The starting design is a nanobody modeled against a bacterial polymerase nucleotidyl transferase domain-containing protein.

Target sequence: MDDHTRLLLSAFKSNLSRDTRDRIRSLRVFGSYARGEAEPDSDLDILALVDRWTPELQQAIADAAYRAMWDDDFKVILSPKVFTEEEFLTRLQQGYSFYRSVAKEAIAL

Starting nanobody: QVQLVESGGGLVQPGGSLRLSCAASGSTSSIFLMGWYRQAPGEQRESVASMAEGRPPLYADSVKGRFTISRDNAKNTVALQMNSLKPEDTAVYYCHAITLENHKNTRYWGQGTQVTVSS

This is the structural model for those sequences.
Amino acid sequence: MDDHTRLLLSAFKSNLSRDTRDRIRSLRVFGSYARGEAEPDSDLDILALVDRWTPELQQAIADAAYRAMWDDDFKVILSPKVFTEEEFLTRLQQGYSFYRSVAKEAIAL
Amino acid sequence: QVQLVESGGGLVQPGGSLRLSCAASGSTSSIFLMGWYRQAPGEQRESVASMAEGRPPLYADSVKGRFTISRDNAKNTVALQMNSLKPEDTAVYYCHAITLENHKNTRYWGQGTQVTVSS
Repeated sequence: MDDHTRLLLSAFKSNLSRDTRDRIRSLRVFGSYARGEAEPDSDLDILALVDRWTPELQQAIADAAYRAMWDDDFKVILSPKVFTEEEFLTRLQQGYSFYRSVAKEAIAL
Repeated sequence: QVQLVESGGGLVQPGGSLRLSCAASGSTSSIFLMGWYRQAPGEQRESVASMAEGRPPLYADSVKGRFTISRDNAKNTVALQMNSLKPEDTAVYYCHAITLENHKNTRYWGQGTQVTVSS
């Protein structure tokens, strides 16, 4: 992961309010960026595992990403995906391929 | 593919107003963001305003309080209301869209519309 991408992710994290960060159990990168296969048009996929999903929490995470992208002139598109930790672990135990792939490849922020 | 068509540019006196409009057509269901950029002669293209689906708009500091972006998702149009125009707002204004599909993003630009603010 290059320096520009690291700075962008740092900006995303700093845009999260303390209240929002307190509701997030885990932030990880997955997808092509995590596999080292990213191309110029690849989205930077972010997994946000939260205790309890609310529309307000999803909006706050999306707004933090949007502000980071705006400040970076949208050079890289951040794509946060929000799941409850319980939902994610349940689907993972059930063997769904998406959740297995993400769990295998995800990199902690 | 997405096509963007701008309208509403022109010549206006300082303190005046213009409303730019941009219509998106084609594969519009994947549009993540629409916005406006501008480029004055000899300068780099700069972001003016942006509106991602379901989020409050963001503005360049130089236009806050004077410009308002609005979006009609049903018609896939975005408008830029420009009030209290100044000579430094003179530029070609470009409509911009970003689509998200299958973990990829694609960027689209309109042809540009000239805005000239002259006393």

With each chain numbered sequentially, the binder's CDR2 lies along the target helix bearing A62, Y66 and W70. CDR1 meets target M69 and F74, while CDR3 spans the loops around F74 and I77 and an acidic stretch from D41 to D45. All structures and binding effects here are computed estimates, untested by experiment.

## Position 32

Binder F32 rests against target M69. What does F to I at position 32 do?

The variant ranks about level with the start, which remains the incumbent. Isoleucine loses M69 and only grazes target I77, suggesting that the ring's contact contributes little.

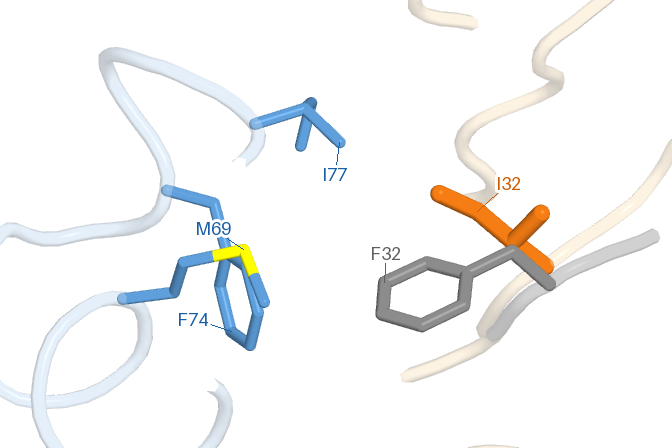
F to I at position 32 near target M69, F74 and I77, with the old side chain gray, the new one orange and the target blue. Here and below, any dashes link polar atoms that lie close in one sampled model; a bond that most other predictions lack is treated as absent in the text.

## Position 51

The backbone of binder M51 hydrogen-bonds to target Y66. How does M to L at position 51 fare?

No change in binding is predicted, and methionine stays. Leucine just brushes Y66, so that bond may be dispensable.

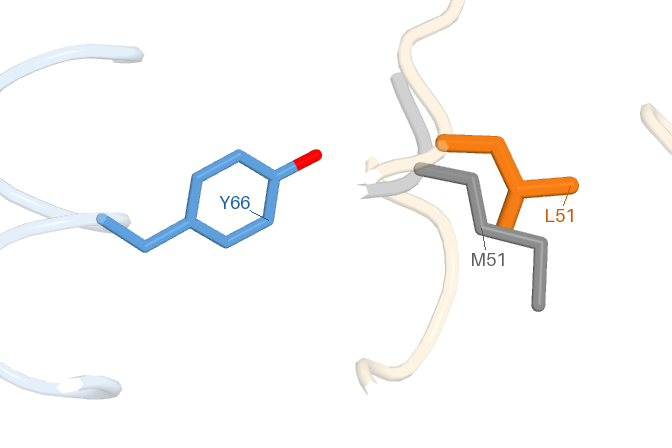
M to L at position 51 beside target Y66.

## Position 105

Binder N105 hydrogen-bonds to target D41 and D43 and touches I77. What follows from N to K at position 105?

This variant is expected to be a stronger binder and becomes the incumbent. Lysine gives up the D43 bonds, keeps the I77 contact and the backbone pairing with D41, and bonds to the backbone of target F74 and K75. Its length probably lets its amine reach carbonyl oxygens that asparagine cannot.

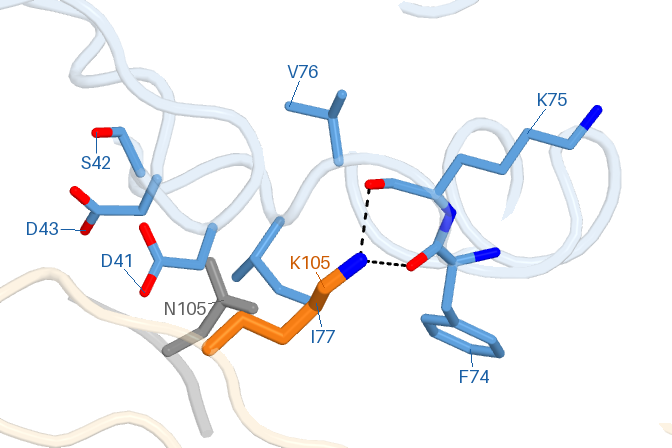
N to K at position 105 among target D41, D43, F74, K75 and I77.

## Position 107

Binder R107 now lies against target F74 and hydrogen-bonds to the backbone of D73 and F74. Does R to T at position 107 matter?

The ranking hardly moves, and arginine is retained. Threonine makes no lasting contact, and binder Y37 also loses target D73. The contacts do not explain why these losses cost so little.

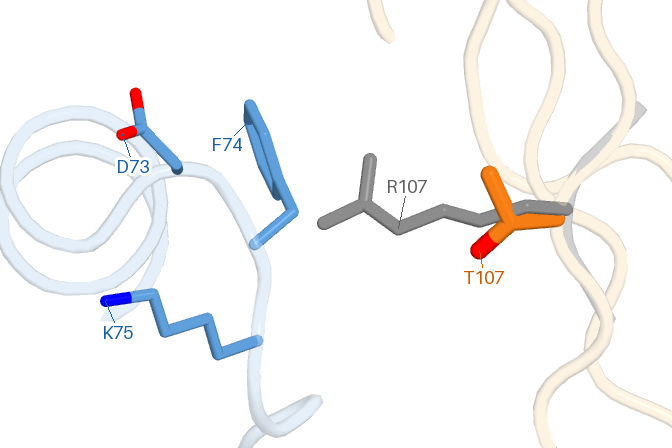
R to T at position 107 near target D73, F74 and K75.

## Position 103

Binder H103 pairs backbones with target D43, and also hydrogen-bonds to it and nestles against it. What happens with H to Y at position 103?

The result is a large predicted loss, so histidine stays. Only the backbone pairing survives here, and binder S50 and M51 lose their backbone bonds to target Y66. The larger ring may fit poorly enough to shift the whole binder.

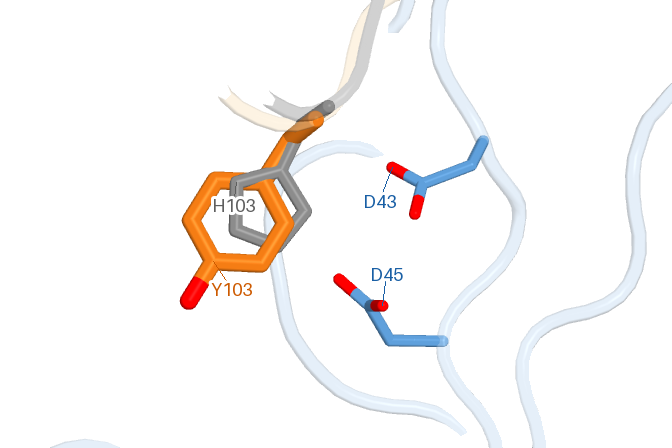
H to Y at position 103 beside target D43 and D45.

## Position 32 again

In the incumbent, binder F32 touches both target M69 and I77. What about F to M at position 32?

Binding is predicted to hold steady, and phenylalanine remains. Methionine keeps only I77. As with isoleucine, the position seems to tolerate another hydrophobic shape.

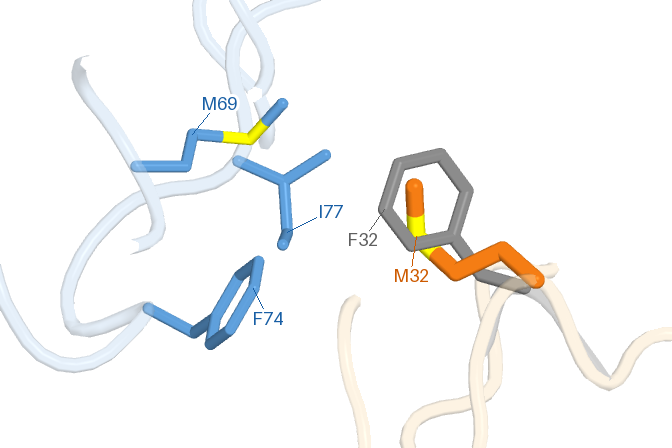
F to M at position 32 near target M69, F74 and I77.

## Position 55

Binder R55 leans on target A62 and Y66 and forms a salt bridge with D63. Where does R to L at position 55 lead?

The substitution is predicted to boost binding and is carried forward. Leucine keeps A62 and Y66 without the salt bridge, and the backbone of binder G54 bonds to target Q59. A compact hydrophobic group probably suits this patch better than a flexible, charged one that is costly to pull from water.

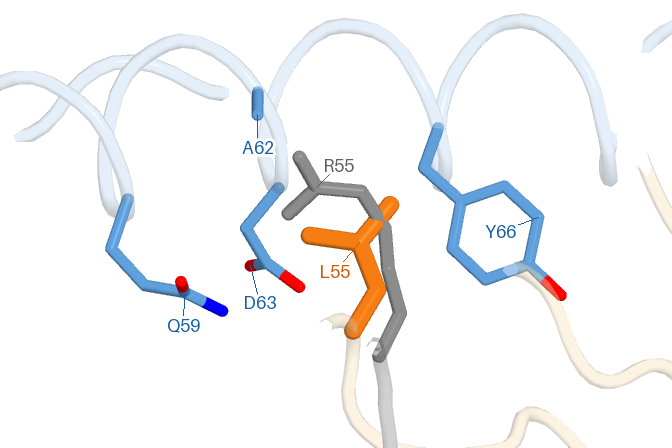
R to L at position 55 against target Q59, A62, D63 and Y66.

## Position 103 again

Binder H103 still sits against target D43, hydrogen-bonded to it. How does H to K at position 103 compare?

It ranks worse, and the incumbent stands. Lysine keeps the backbone pairing and forms salt bridges with target D43 and D45, yet opposite charges are evidently not enough. Taken with tyrosine, this suggests that histidine's size and bonding geometry are what count.

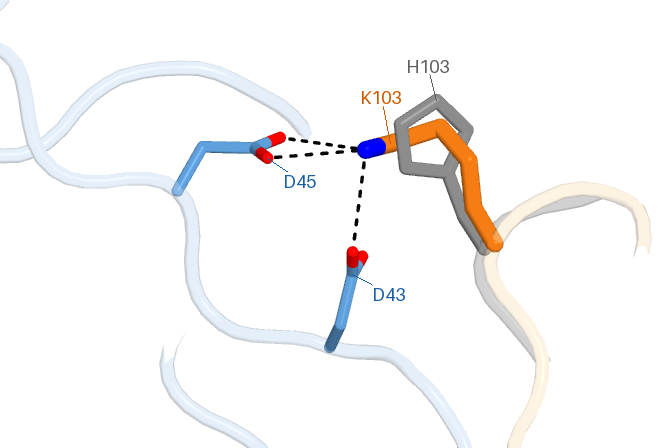
H to K at position 103 beside target D43 and D45.

## Position 52

Binder A52 touches target Y66 and hydrogen-bonds to it through the backbone. What comes of A to R at position 52?

A predicted gain makes this the new incumbent. Arginine has the same kinds of contact with Y66 as alanine, so the contacts leave the gain unexplained. The longer side chain might cover more of the ring.

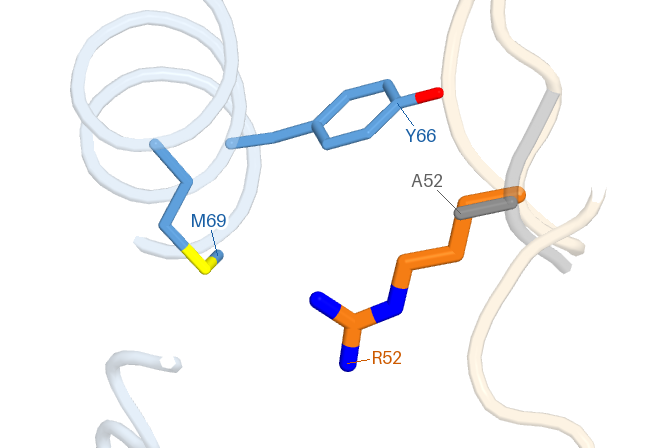
A to R at position 52 near target Y66 and M69.

## Position 55 again

Binder L55 now covers target A62, D63 and Y66. What is the effect of L to G at position 55?

The variant is expected to be a weaker binder and is set aside. Glycine merely skims target Q59 and D63. Binder R52 gains a salt bridge with D63, but this apparently cannot replace leucine's hydrophobic cover.

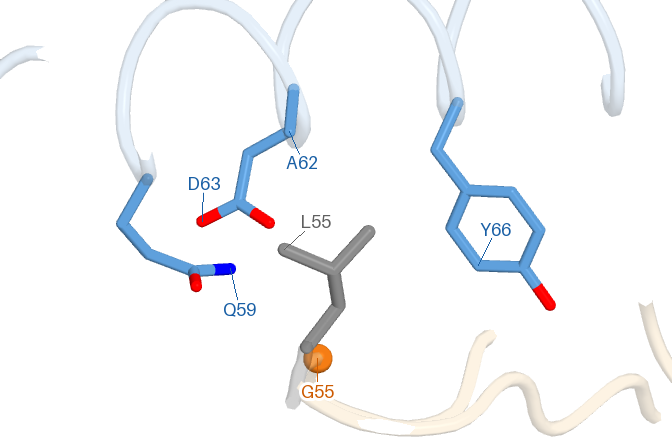
L to G at position 55 near target Q59, A62, D63 and Y66.

## Position 55 alongside R52

Binder L55 holds those same contacts. With arginine now at position 52, what does L to R at position 55 do?

The reversal is predicted to diminish binding, so leucine stays. Arginine again touches target A62 and Y66 and forms its salt bridge with D63. The apparent preference for a hydrophobic side chain holds in both backgrounds.

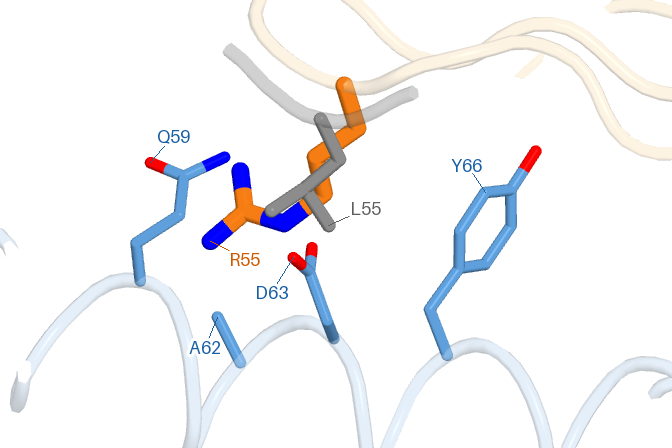
L to R at position 55 against target Q59, A62, D63 and Y66.

## Position 54

Binder G54 makes only glancing contact with target Q59. Does G to S at position 54 make a difference?

The two rank about equally, and glycine is kept. Serine's contact with Q59 is just as faint, so its hydroxyl seems to find no useful partner.

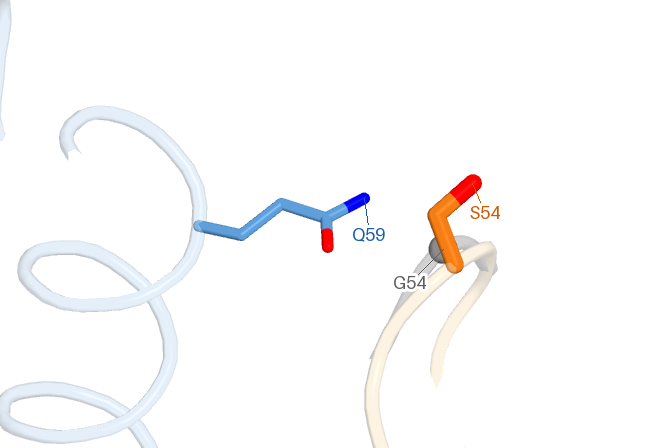
G to S at position 54 beside target Q59.

## Position 33

Binder L33 sits against target F74. How does L to V at position 33 turn out?

Neither a gain nor a loss is predicted, leaving leucine in place. Valine touches both target Y66 and F74, while binder S50 loses F74. Either aliphatic side chain appears adequate beside these rings.

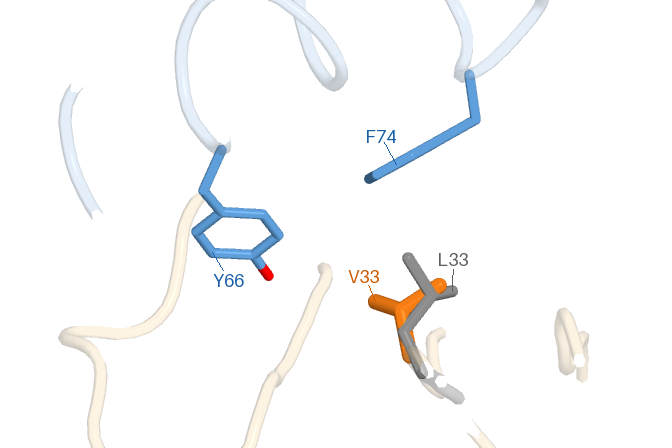
L to V at position 33 near target Y66 and F74.

## Position 59

Binder Y59 scarcely reaches target W70. What happens with Y to L at position 59?

The variant ranks much the same and is not adopted. Leucine is equally marginal to W70, probably because the position lies at the rim of the interface.

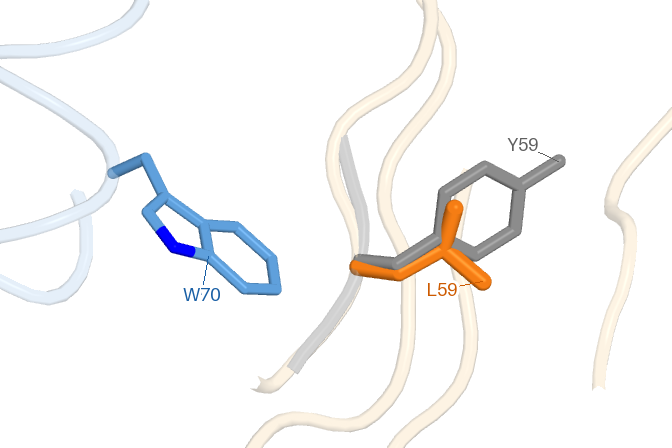
Y to L at position 59 near target W70.

## Position 98

Binder I98 lies against target F74 and I77. What follows from I to S at position 98?

This variant is expected to be a much weaker binder, and isoleucine stays. Serine holds no consistent contact, and binder R107 trades target F74 for a salt bridge with D73. A small polar group likely leaves this hydrophobic patch unfilled.

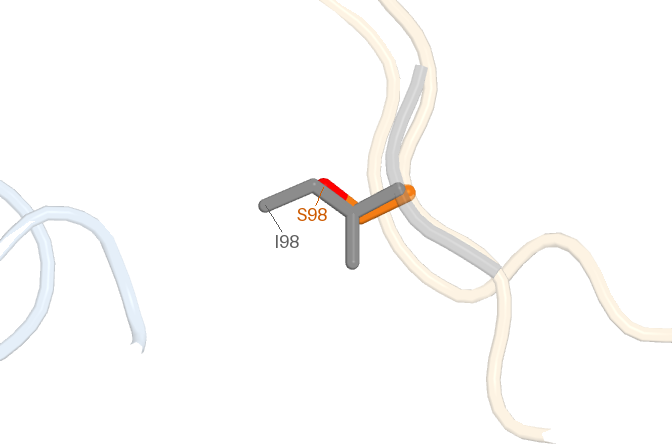
I to S at position 98, with the earlier binder laid onto the variant's pose and no target residues drawn.

## Position 98 again

Binder I98 still spans target F74 and I77. And what of I to E at position 98?

It ranks far worse and is dropped. The variant's placement is too uncertain to describe new contacts. A charge plausibly suits this nonpolar patch poorly, which agrees with the serine result.

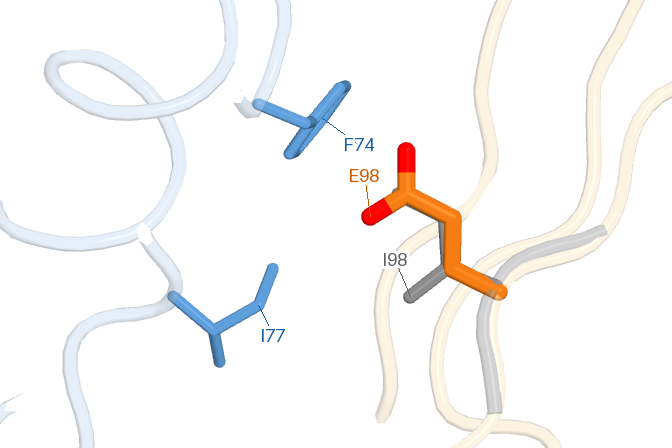
I to E at position 98, laid onto the incumbent's pose beside target F74 and I77.

## Position 100

Binder L100 rests against target D43. What does L to S at position 100 bring?

It brings a predicted loss, so leucine is kept. Serine hydrogen-bonds to D43, but binder H103 loses a hydrogen bond to that residue. Leucine may help hold the histidine in place.

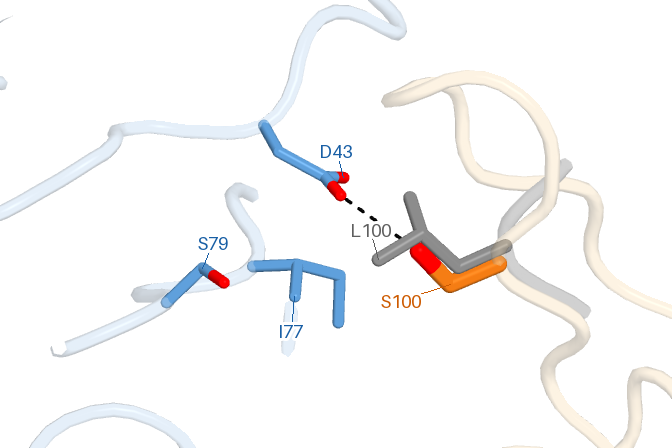
L to S at position 100 near target D43, I77 and S79.

## What this target wants

The best design carries A to R at position 52, R to L at position 55 and N to K at position 105. It ranks far better than the start, and its interface is modeled with confidence.

Final nanobody: QVQLVESGGGLVQPGGSLRLSCAASGSTSSIFLMGWYRQAPGEQRESVASMREGLPPLYADSVKGRFTISRDNAKNTVALQMNSLKPEDTAVYYCHAITLENHKKTRYWGQGTQVTVSS

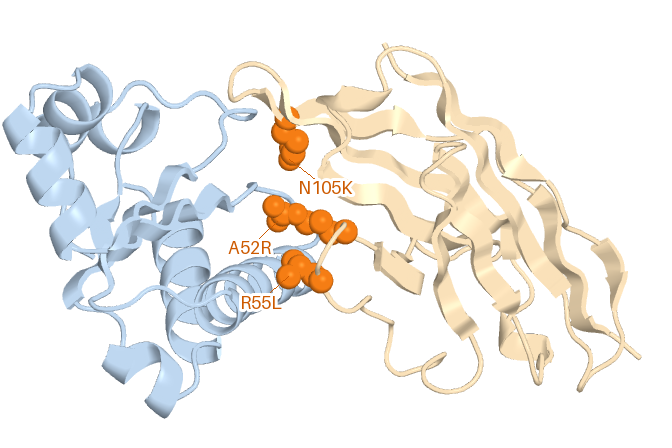
The final complex, with the target pale blue, the binder pale orange and the changed side chains as orange spheres.

In the binder's CDR3, the predictions favor hydrophobic I98 against target F74 and I77, H103 supported by L100 at target D43, and a long K105 reaching the backbone of target F74 and K75. In CDR2, they favor hydrophobic L55 over target A62 and Y66, with R52 beside Y66. Binder S47, S50 and L58 meet target W70 but are never varied. Binder positions 32, 33, 51, 54, 59 and 107 tolerate the substitutions tried.

The predictions argue against polar or charged residues at binder position 98, tyrosine or lysine at 103, serine at 100, and glycine or arginine at 55. They also caution against chasing salt bridges with the target's aspartates: at binder positions 55 and 103, the residue without one ranks better.